The surface covered by this nanobody is a patch of helices and neighbouring loops on an HTH cro/C1-type domain-containing protein from Alphaproteobacteria. The helices present leucines and aromatic rings among acidic side chains, while the loops are mostly polar.

The target's sequence is: MQNKSKSQTTTNPDWLHNSHAGELLLSEFMEPLGMDAAALAKALGVSARQIQAVIDGDADMDADLDLRLARYFRMSEGFFLGLQLDYELLEAKRVLNGELDRIVPRAA

The nanobody starts as: QLQLVESGGGLVQAGGSLRLSCTASGSTSHMGWFRQGPGKEREFVAYILILNGNTYYADSVKGRFTISRDNAKNTLYLQMNSLKSEDTAVYYCAALAKSRPSKFVWGKGTRVTVSS

Predicted starting complex, target first:
Amino acid sequence: MQNKSKSQTTTNPDWLHNSHAGELLLSEFMEPLGMDAAALAKALGVSARQIQAVIDGDADMDADLDLRLARYFRMSEGFFLGLQLDYELLEAKRVLNGELDRIVPRAA
Amino acid sequence: QLQLVESGGGLVQAGGSLRLSCTASGSTSHMGWFRQGPGKEREFVAYILILNGNTYYADSVKGRFTISRDNAKNTLYLQMNSLKSEDTAVYYCAALAKSRPSKFVWGKGTRVTVSS
Repeated sequence: MQNKSKSQTTTNPDWLHNSHAGELLLSEFMEPLGMDAAALAKALGVSARQIQAVIDGDADMDADLDLRLARYFRMSEGFFLGLQLDYELLEAKRVLNGELDRIVPRAA
Repeated sequence: QLQLVESGGGLVQAGGSLRLSCTASGSTSHMGWFRQGPGKEREFVAYILILNGNTYYADSVKGRFTISRDNAKNTLYLQMNSLKSEDTAVYYCAALAKSRPSKFVWGKGTRVTVSS
């Protein structure tokens, strides 16, 4: 299992692993179907390099790819973007490491 | 440790309805349903995004199935109407734990059999 997020070392063990949407694409969609990056790229009409970068966590899951995946897997648009959104918020919280507590909410 | 328990499966005649439930033992960020029919690979069915409540469906179930969630009970529902024989499958609840979203956590599944 590849783990792109290695910045969290000791302060909160619940943050030891954070799954990029591409990791979930690989583990939960591609692997059960026996698909590699080349096979998926051919099906989607994109380069194998683009798919490999996404599943390695080196490139973001974006709207273009979400739409292609939704068409191919015959499902609603936005599913993979939703997974990416969750990843980005969680990863940003790891980097911020409590800094948000210094921001005073605006009074209503 | 997050655990998911499905219920509500059973035998139903074509055209009938069933409601599946999935109760989660802890907080989740995303929840959804997958299914695996006899001799087939697991396939996506429906999904609900917690942040904005948007729902997503496989084309084969749009208009017939409705996913919903009771956040207070940590319970996911799948209302299945106008059931067809091709809906026969084991239905699995899947979720991402808010504290460790490394992979989907899967339930053991609940069997739905649609007879003609």

All structures and binding effects described here are predicted by computer, and none is measured in a laboratory. Residues are numbered sequentially along each chain, not by an antibody scheme, and belong to the binder unless assigned to the target. Each mutant is made from, and compared with, the working design, meaning the best one so far.

What happens with isoleucine in place of His30?

The mutant is expected to be a weaker binder and is set aside. His30 rests against the target's Asp86, whereas with isoleucine the nanobody cannot be placed reliably. A branched, greasy side chain may fit poorly beside that acid.

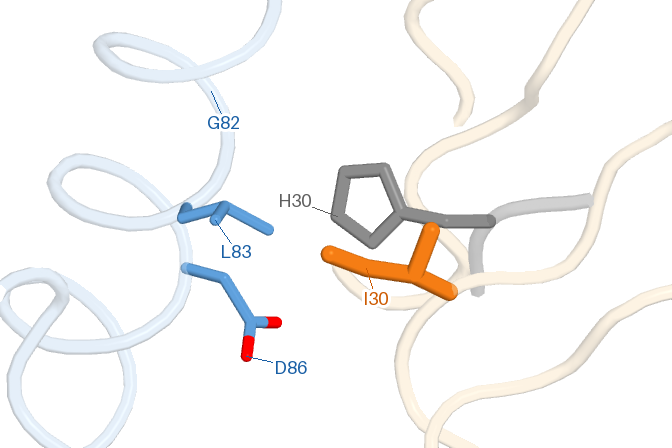
Isoleucine (orange) in place of His30 (gray), with the target's Gly82, Leu83 and Asp86 in blue. Throughout, dashed lines are the polar contacts of just the one model drawn; a bond that most other predictions lack is treated as absent in the text.

How does leucine in place of Lys103 fare?

The predicted effect is negative, so lysine stays. Lys103 only grazes the target's Leu24, Ser27 and Glu28, yet the mutant has no dependable binding pose. A positive charge near that glutamate may help, though such light contacts do not settle the matter.

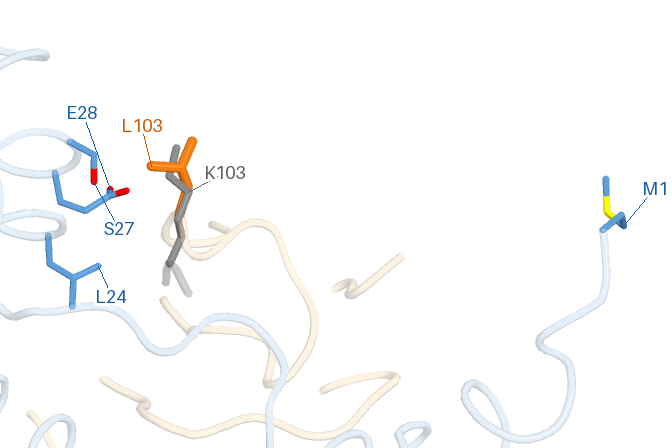
Leucine in place of Lys103, near the target's Leu24, Ser27 and Glu28.

What does leucine in place of Lys98 do?

Predicted binding is about the same, and the substitution is not kept. Lysine brushes the target's Leu90, and leucine instead brushes the target's Leu16. Neither makes a substantial contact, which may be why removing the charge matters little.

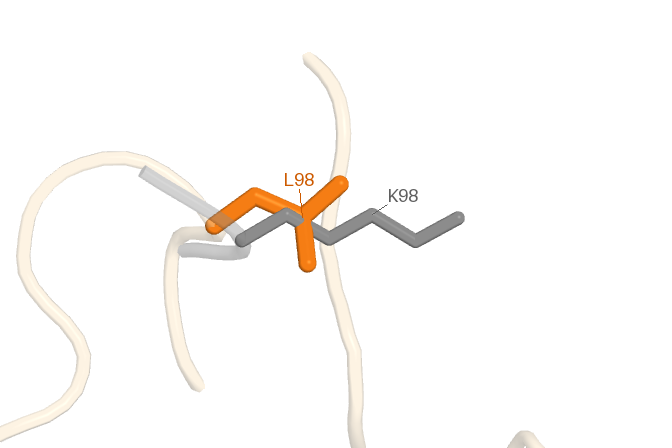
Leucine in place of Lys98, with the old binder laid onto the new pose and no target residue close enough to draw.

And histidine in place of Pro101?

The predicted effect is neutral, and proline remains. The backbone of Pro101 forms a hydrogen bond with the target's Ser19, while histidine has no lasting contact. This design appears able to spare that bond.

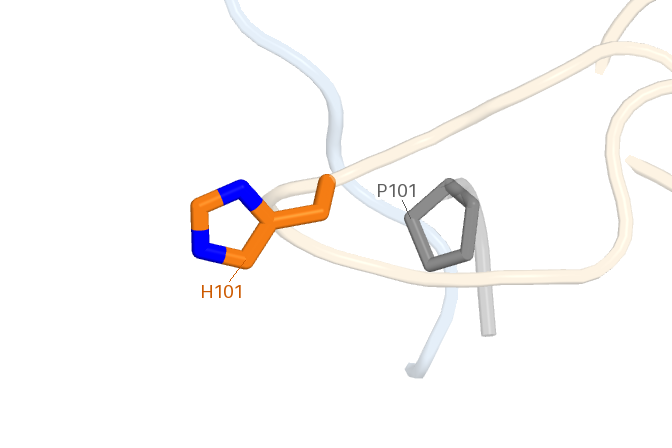
Histidine in place of Pro101, with the old binder overlaid on the new pose and no target residue within drawing range.

What follows from histidine in place of Tyr56?

This mutant is expected to be a weaker binder, so tyrosine is retained. Tyr56 lies along the target's loop at Ser76, Glu77 and Gly78, but with histidine the nanobody's position becomes uncertain. The smaller, more polar ring probably covers that stretch less well.

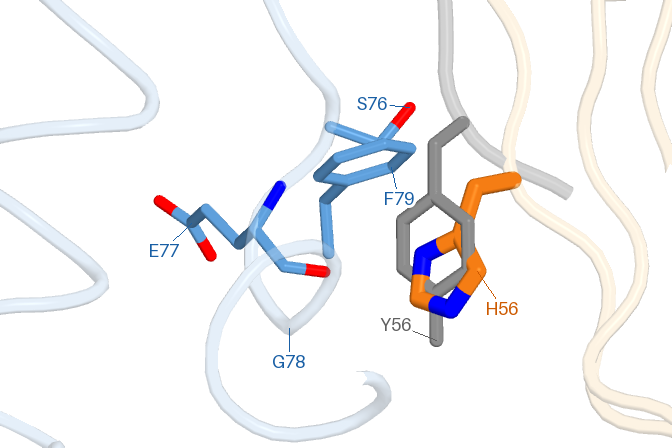
Histidine in place of Tyr56, beside the target's Ser76, Glu77, Gly78 and Phe79.

How does phenylalanine in place of Leu49 compare?

It is expected to give a much stronger binder, and this mutant becomes the working design. Leucine sits against the target's Gly82 alone, while phenylalanine also reaches the target's Phe79 and Leu83. Glycine leaves an open spot on a helix, and a broad, nonpolar ring plausibly fills it while meeting the hydrophobic neighbours. Elsewhere, Phe104 gains contact with the target's Leu24, and Trp106 gains a hydrogen bond to the target's Glu28.

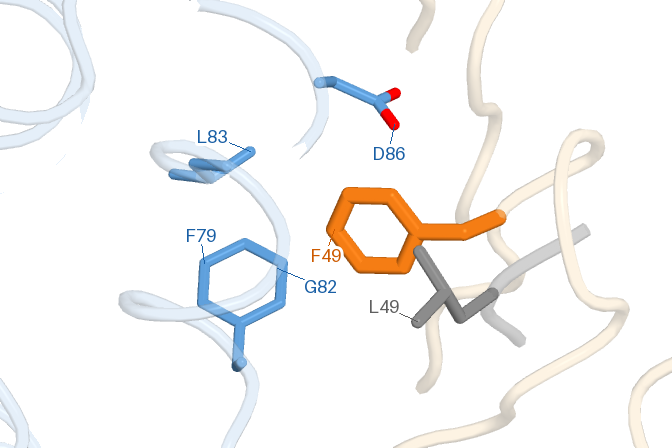
Phenylalanine in place of Leu49, with the target's Phe79, Gly82, Leu83 and Asp86.

What comes of tryptophan in place of His30?

The predicted effect is strongly negative, and the mutant is dropped. In the working design, His30 touches the target's Leu83 and Asp86. Tryptophan meets the target's Phe79 instead, and the nanobody shifts. Phe34, Phe44 and Tyr47 pick up contacts around the target's Met75 and Ser76, but Phe34 leaves the target's Phe29, Glu41 leaves its Leu33, and Arg42 loses a salt bridge to its Glu28. The large ring seems to fit only by displacing the binder.

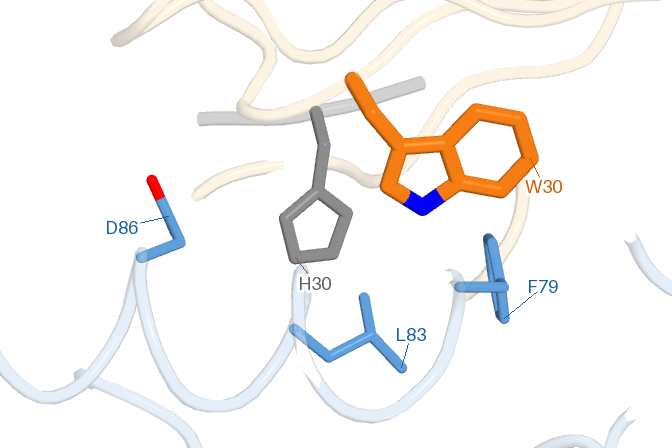
Tryptophan in place of His30, with the target's Phe79, Leu83 and Asp86.

What is the effect of glycine in place of Ser99?

The mutant is expected to be a much weaker binder, so serine stays. Ser99 only skims the target's Asp14, and glycine makes no stable contact. Further away, His30 parts from the target's Leu83, and Trp106 loses its hydrogen bond to the target's Glu28. Serine's own contact hardly explains so large a change, but glycine may make the binder's loop too flexible.

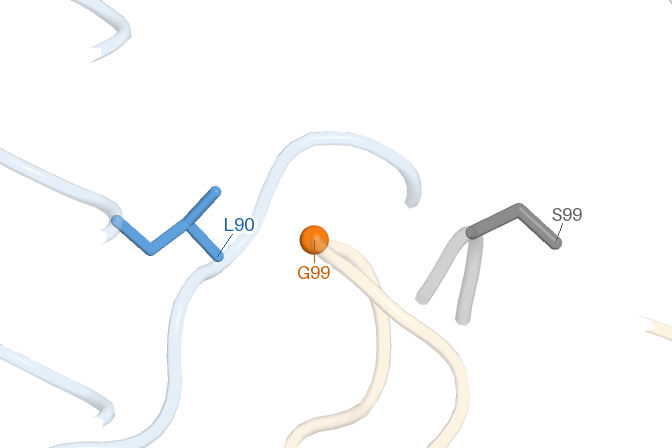
Glycine in place of Ser99, with the target's Leu90 and the old binder laid onto the new pose.

What about arginine in place of Leu51?

The predicted effect is positive, and Arg51 joins Phe49 in the working design. Leucine scarcely reaches the target's Leu89. Arginine lies against the target's Leu85 and Leu89 and forms a salt bridge with its Asp86, so a long hydrocarbon stem with a positive tip appears well matched to this helix. Arg100 also gains hydrogen bonds with the target's Ser19.

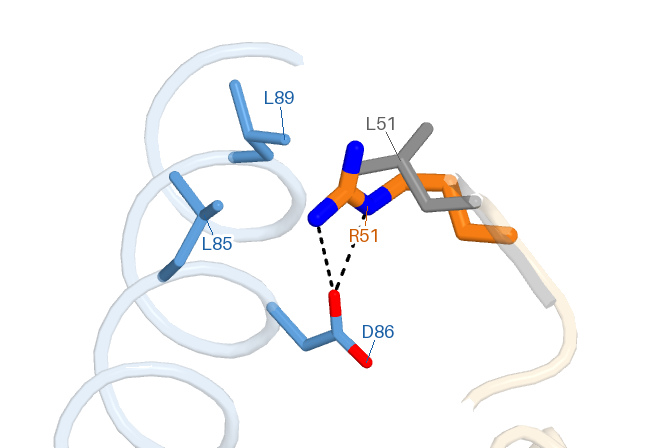
Arginine in place of Leu51, beside the target's Leu85, Asp86 and Leu89.

How does the design respond to methionine in place of Arg51?

It is expected to be a weaker binder, and arginine is kept. Methionine preserves the packing against the target's Leu85 and Leu89 but cannot form the salt bridge to its Asp86, which suggests that the charge matters. Other contacts move too: Ser29 and His30 engage that aspartate, while Arg100 lets go of the target's Asn18 and cedes a backbone bond with the target's Ser19 to Pro101.

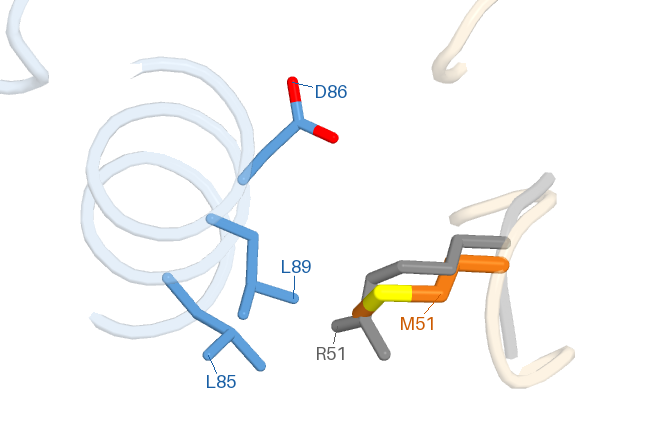
Methionine in place of Arg51, beside the target's Leu85, Asp86 and Leu89.

What does proline in place of Ala97 bring?

The predicted effect is neutral, so alanine remains. Neither residue holds a contact with the target. Arg100 loses its contacts with the target's Asn18 and a backbone bond to its Ser19, while Pro101 and Ser102 gain backbone bonds to that serine. The binder's loop seems to have more than one comparable way of lying here.

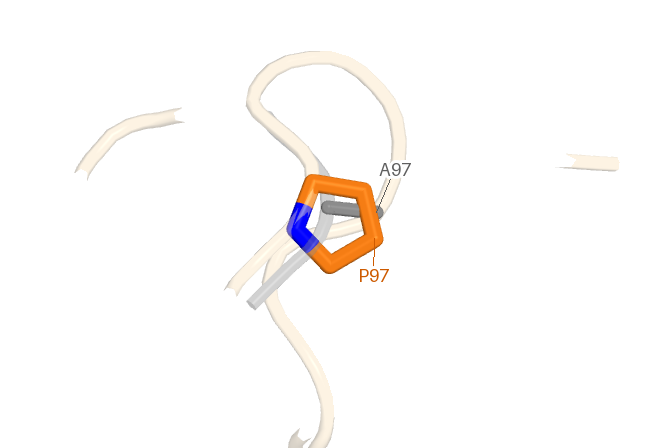
Proline in place of Ala97, with no target residue near enough to be shown.

What happens with glutamate in place of Tyr56?

The predicted effect is large and negative, and the working design is unchanged. Tyr56 now spans the target's Ser76, Glu77, Gly78 and Phe79, whereas the mutant finds no convincing placement. Glutamate removes the ring and may be repelled by the target's Glu77. Together with the histidine result, this points to a need for a broad, uncharged aromatic side chain.

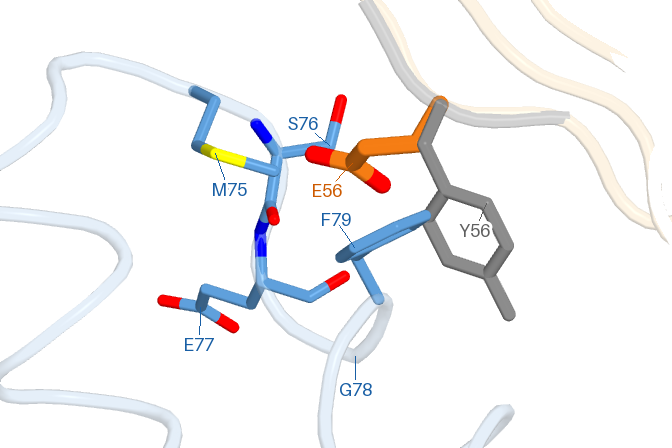
Glutamate in place of Tyr56, with the mutant laid onto the earlier pose beside the target's Met75 through Phe79.

How does isoleucine in place of Arg100 turn out?

This mutant is expected to be a weaker binder and is not carried forward. Arg100 forms hydrogen bonds with the target's Asn18 and Ser19 and leans on its Asn18, Asp86 and Leu90. Isoleucine holds none of these contacts. Pro101 gains contact with the target's His17, but Ser102 loses the target's Glu23 and Ser27. A short, nonpolar side chain probably lacks the reach and polarity to link the target's loop and helix.

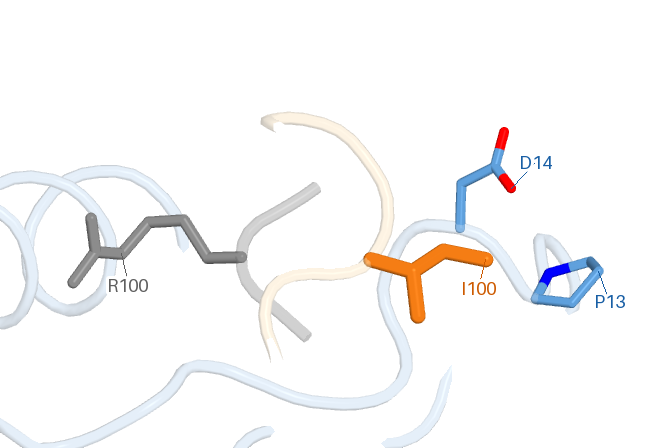
Isoleucine in place of Arg100, with the old binder laid onto the new pose near the target's Pro13 and Asp14.

And tyrosine in place of Phe104?

The predicted effect is strongly negative, so phenylalanine stays. Phe104 nestles against the target's Leu24 and Glu28, and its backbone forms a hydrogen bond to that glutamate. With tyrosine, no reliable pose emerges. The only addition is a hydroxyl group, which suggests a snug site with no room for it.

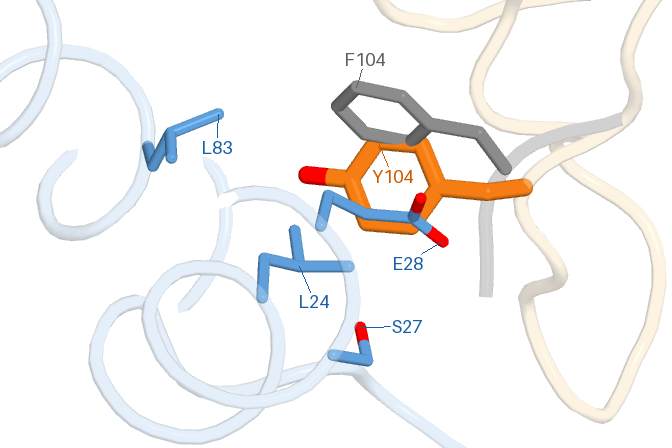
Tyrosine in place of Phe104, with the mutant laid onto the earlier pose near the target's Leu24, Ser27, Glu28 and Leu83.

What results from histidine in place of Phe49?

The mutant is expected to be a far weaker binder and is discarded. Phe49 covers the target's Phe79, Gly82, Leu83 and Asp86, while histidine leaves the arrangement of the complex in doubt. A flat ring alone seems insufficient: comparing leucine, histidine and phenylalanine suggests that this patch favors both breadth and hydrophobicity.

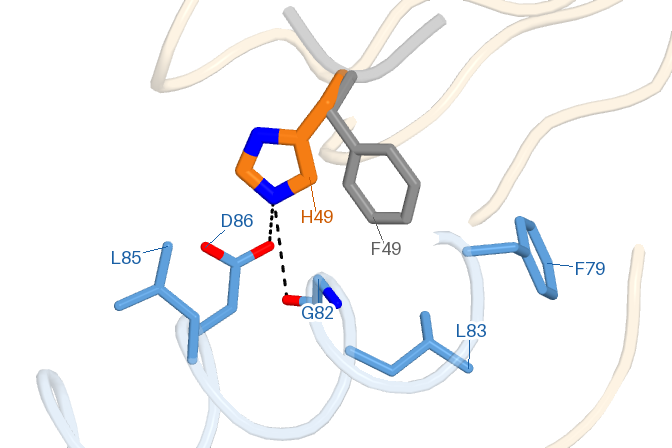
Histidine in place of Phe49, with the target's Phe79, Gly82, Leu83, Leu85 and Asp86.

How does asparagine in place of Pro101 fare?

Its predicted effect is negative, and proline is retained. Proline's backbone bond to the target's Ser19 gives way to glancing contact with the target's His17 and Ser19. Ser102 gains a bond to that serine, but Arg100 loses one, along with its hold on the target's Asn18. The contacts do not fully explain the result, since histidine here is tolerated in an earlier design and the same Arg100 losses accompany the neutral substitution at position 97.

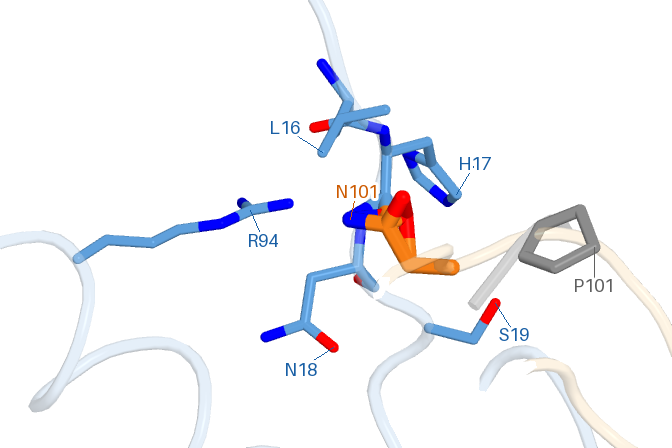
Asparagine in place of Pro101, near the target's Leu16, His17, Asn18 and Ser19.

What does tryptophan in place of Phe104 do?

It is expected to make a much weaker binder, so Phe104 remains. Where phenylalanine fits against the target's Leu24 and Glu28, tryptophan leaves the nanobody without a trustworthy pose. As with tyrosine, the likely difficulty is extra bulk in a closely fitted site.

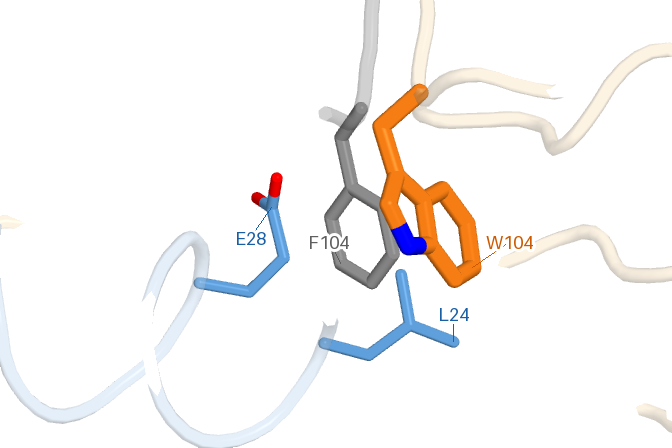
Tryptophan in place of Phe104, beside the target's Leu24 and Glu28.

What comes of glycine in place of His30?

The predicted effect is positive, and Gly30 enters the working design. His30 at this stage rests on the target's Leu83, while glycine has no persistent contact, so new contacts do not explain the gain. Given the isoleucine and tryptophan results, removing the side chain may relieve crowding or let the binder's loop settle more comfortably.

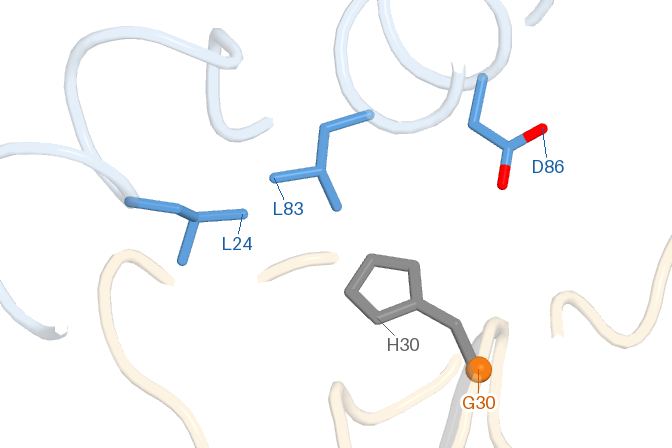
Glycine in place of His30, with the target's Leu24, Leu83 and Asp86.

How does isoleucine in place of Ser29 compare?

The mutant is expected to be a weaker binder, and serine is kept. Both side chains only graze the target's Asp86, so the contacts offer no clear reason. A small polar residue may simply suit the edge of this acidic patch better.

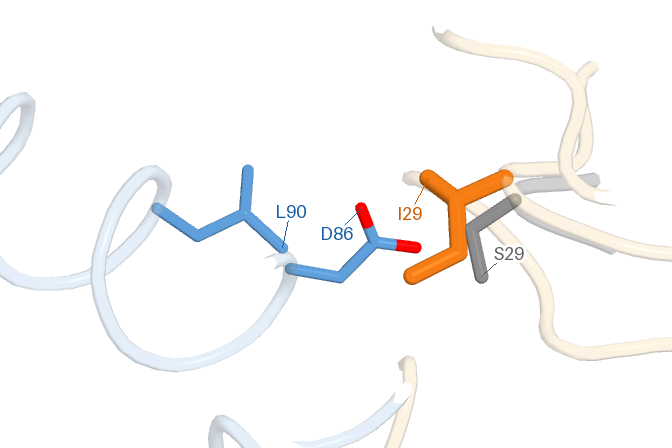
Isoleucine in place of Ser29, near the target's Asp86 and Leu90.

The best design overall carries phenylalanine in place of Leu49, arginine in place of Leu51 and glycine in place of His30. It is expected to be a much stronger binder than the starting nanobody, and its interface is predicted with confidence.

Its sequence is: QLQLVESGGGLVQAGGSLRLSCTASGSTSGMGWFRQGPGKEREFVAYIFIRNGNTYYADSVKGRFTISRDNAKNTLYLQMNSLKSEDTAVYYCAALAKSRPSKFVWGKGTRVTVSS

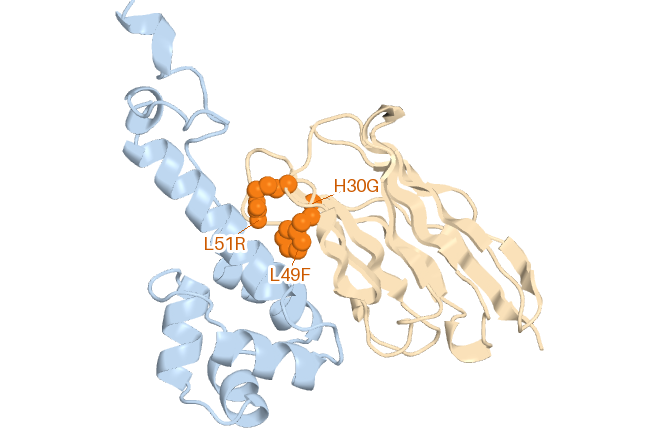
The whole final complex, with the target in pale blue, the binder in pale orange and the side chains that differ from the start as orange spheres.

What, then, does this target want from a binder?

The predictions favor well-fitted aromatic rings: Phe49 over the target's Phe79, Gly82 and Leu83, Tyr56 along the target's Ser76 to Phe79, and Phe104 against the target's Leu24 and Glu28. They also favor long, positive side chains near the target's Asp86. In the final model, Arg51 and Arg100 both form salt bridges with it while lying against nearby target leucines.

Other contacts support the modelled interface, although no mutant tests them directly. Phe34, Phe44 and Tyr47 together cover the target's Phe29, Met75 and Phe79. Arg42 and Trp106 bond to the target's Glu28, and Tyr57 and Asp59 pair backbone to backbone with the target's Ser76 and Arg74.

In the binder's loops, the predictions prefer glycine at position 30 and favor keeping Ser29, Ser99, Pro101 and Lys103, even though their direct contacts are modest. They disfavor bulk at position 30, enlarging the ring at 104, a polar ring at 49, a smaller ring or an acid at 56, and nonpolar replacements for Arg51 or Arg100.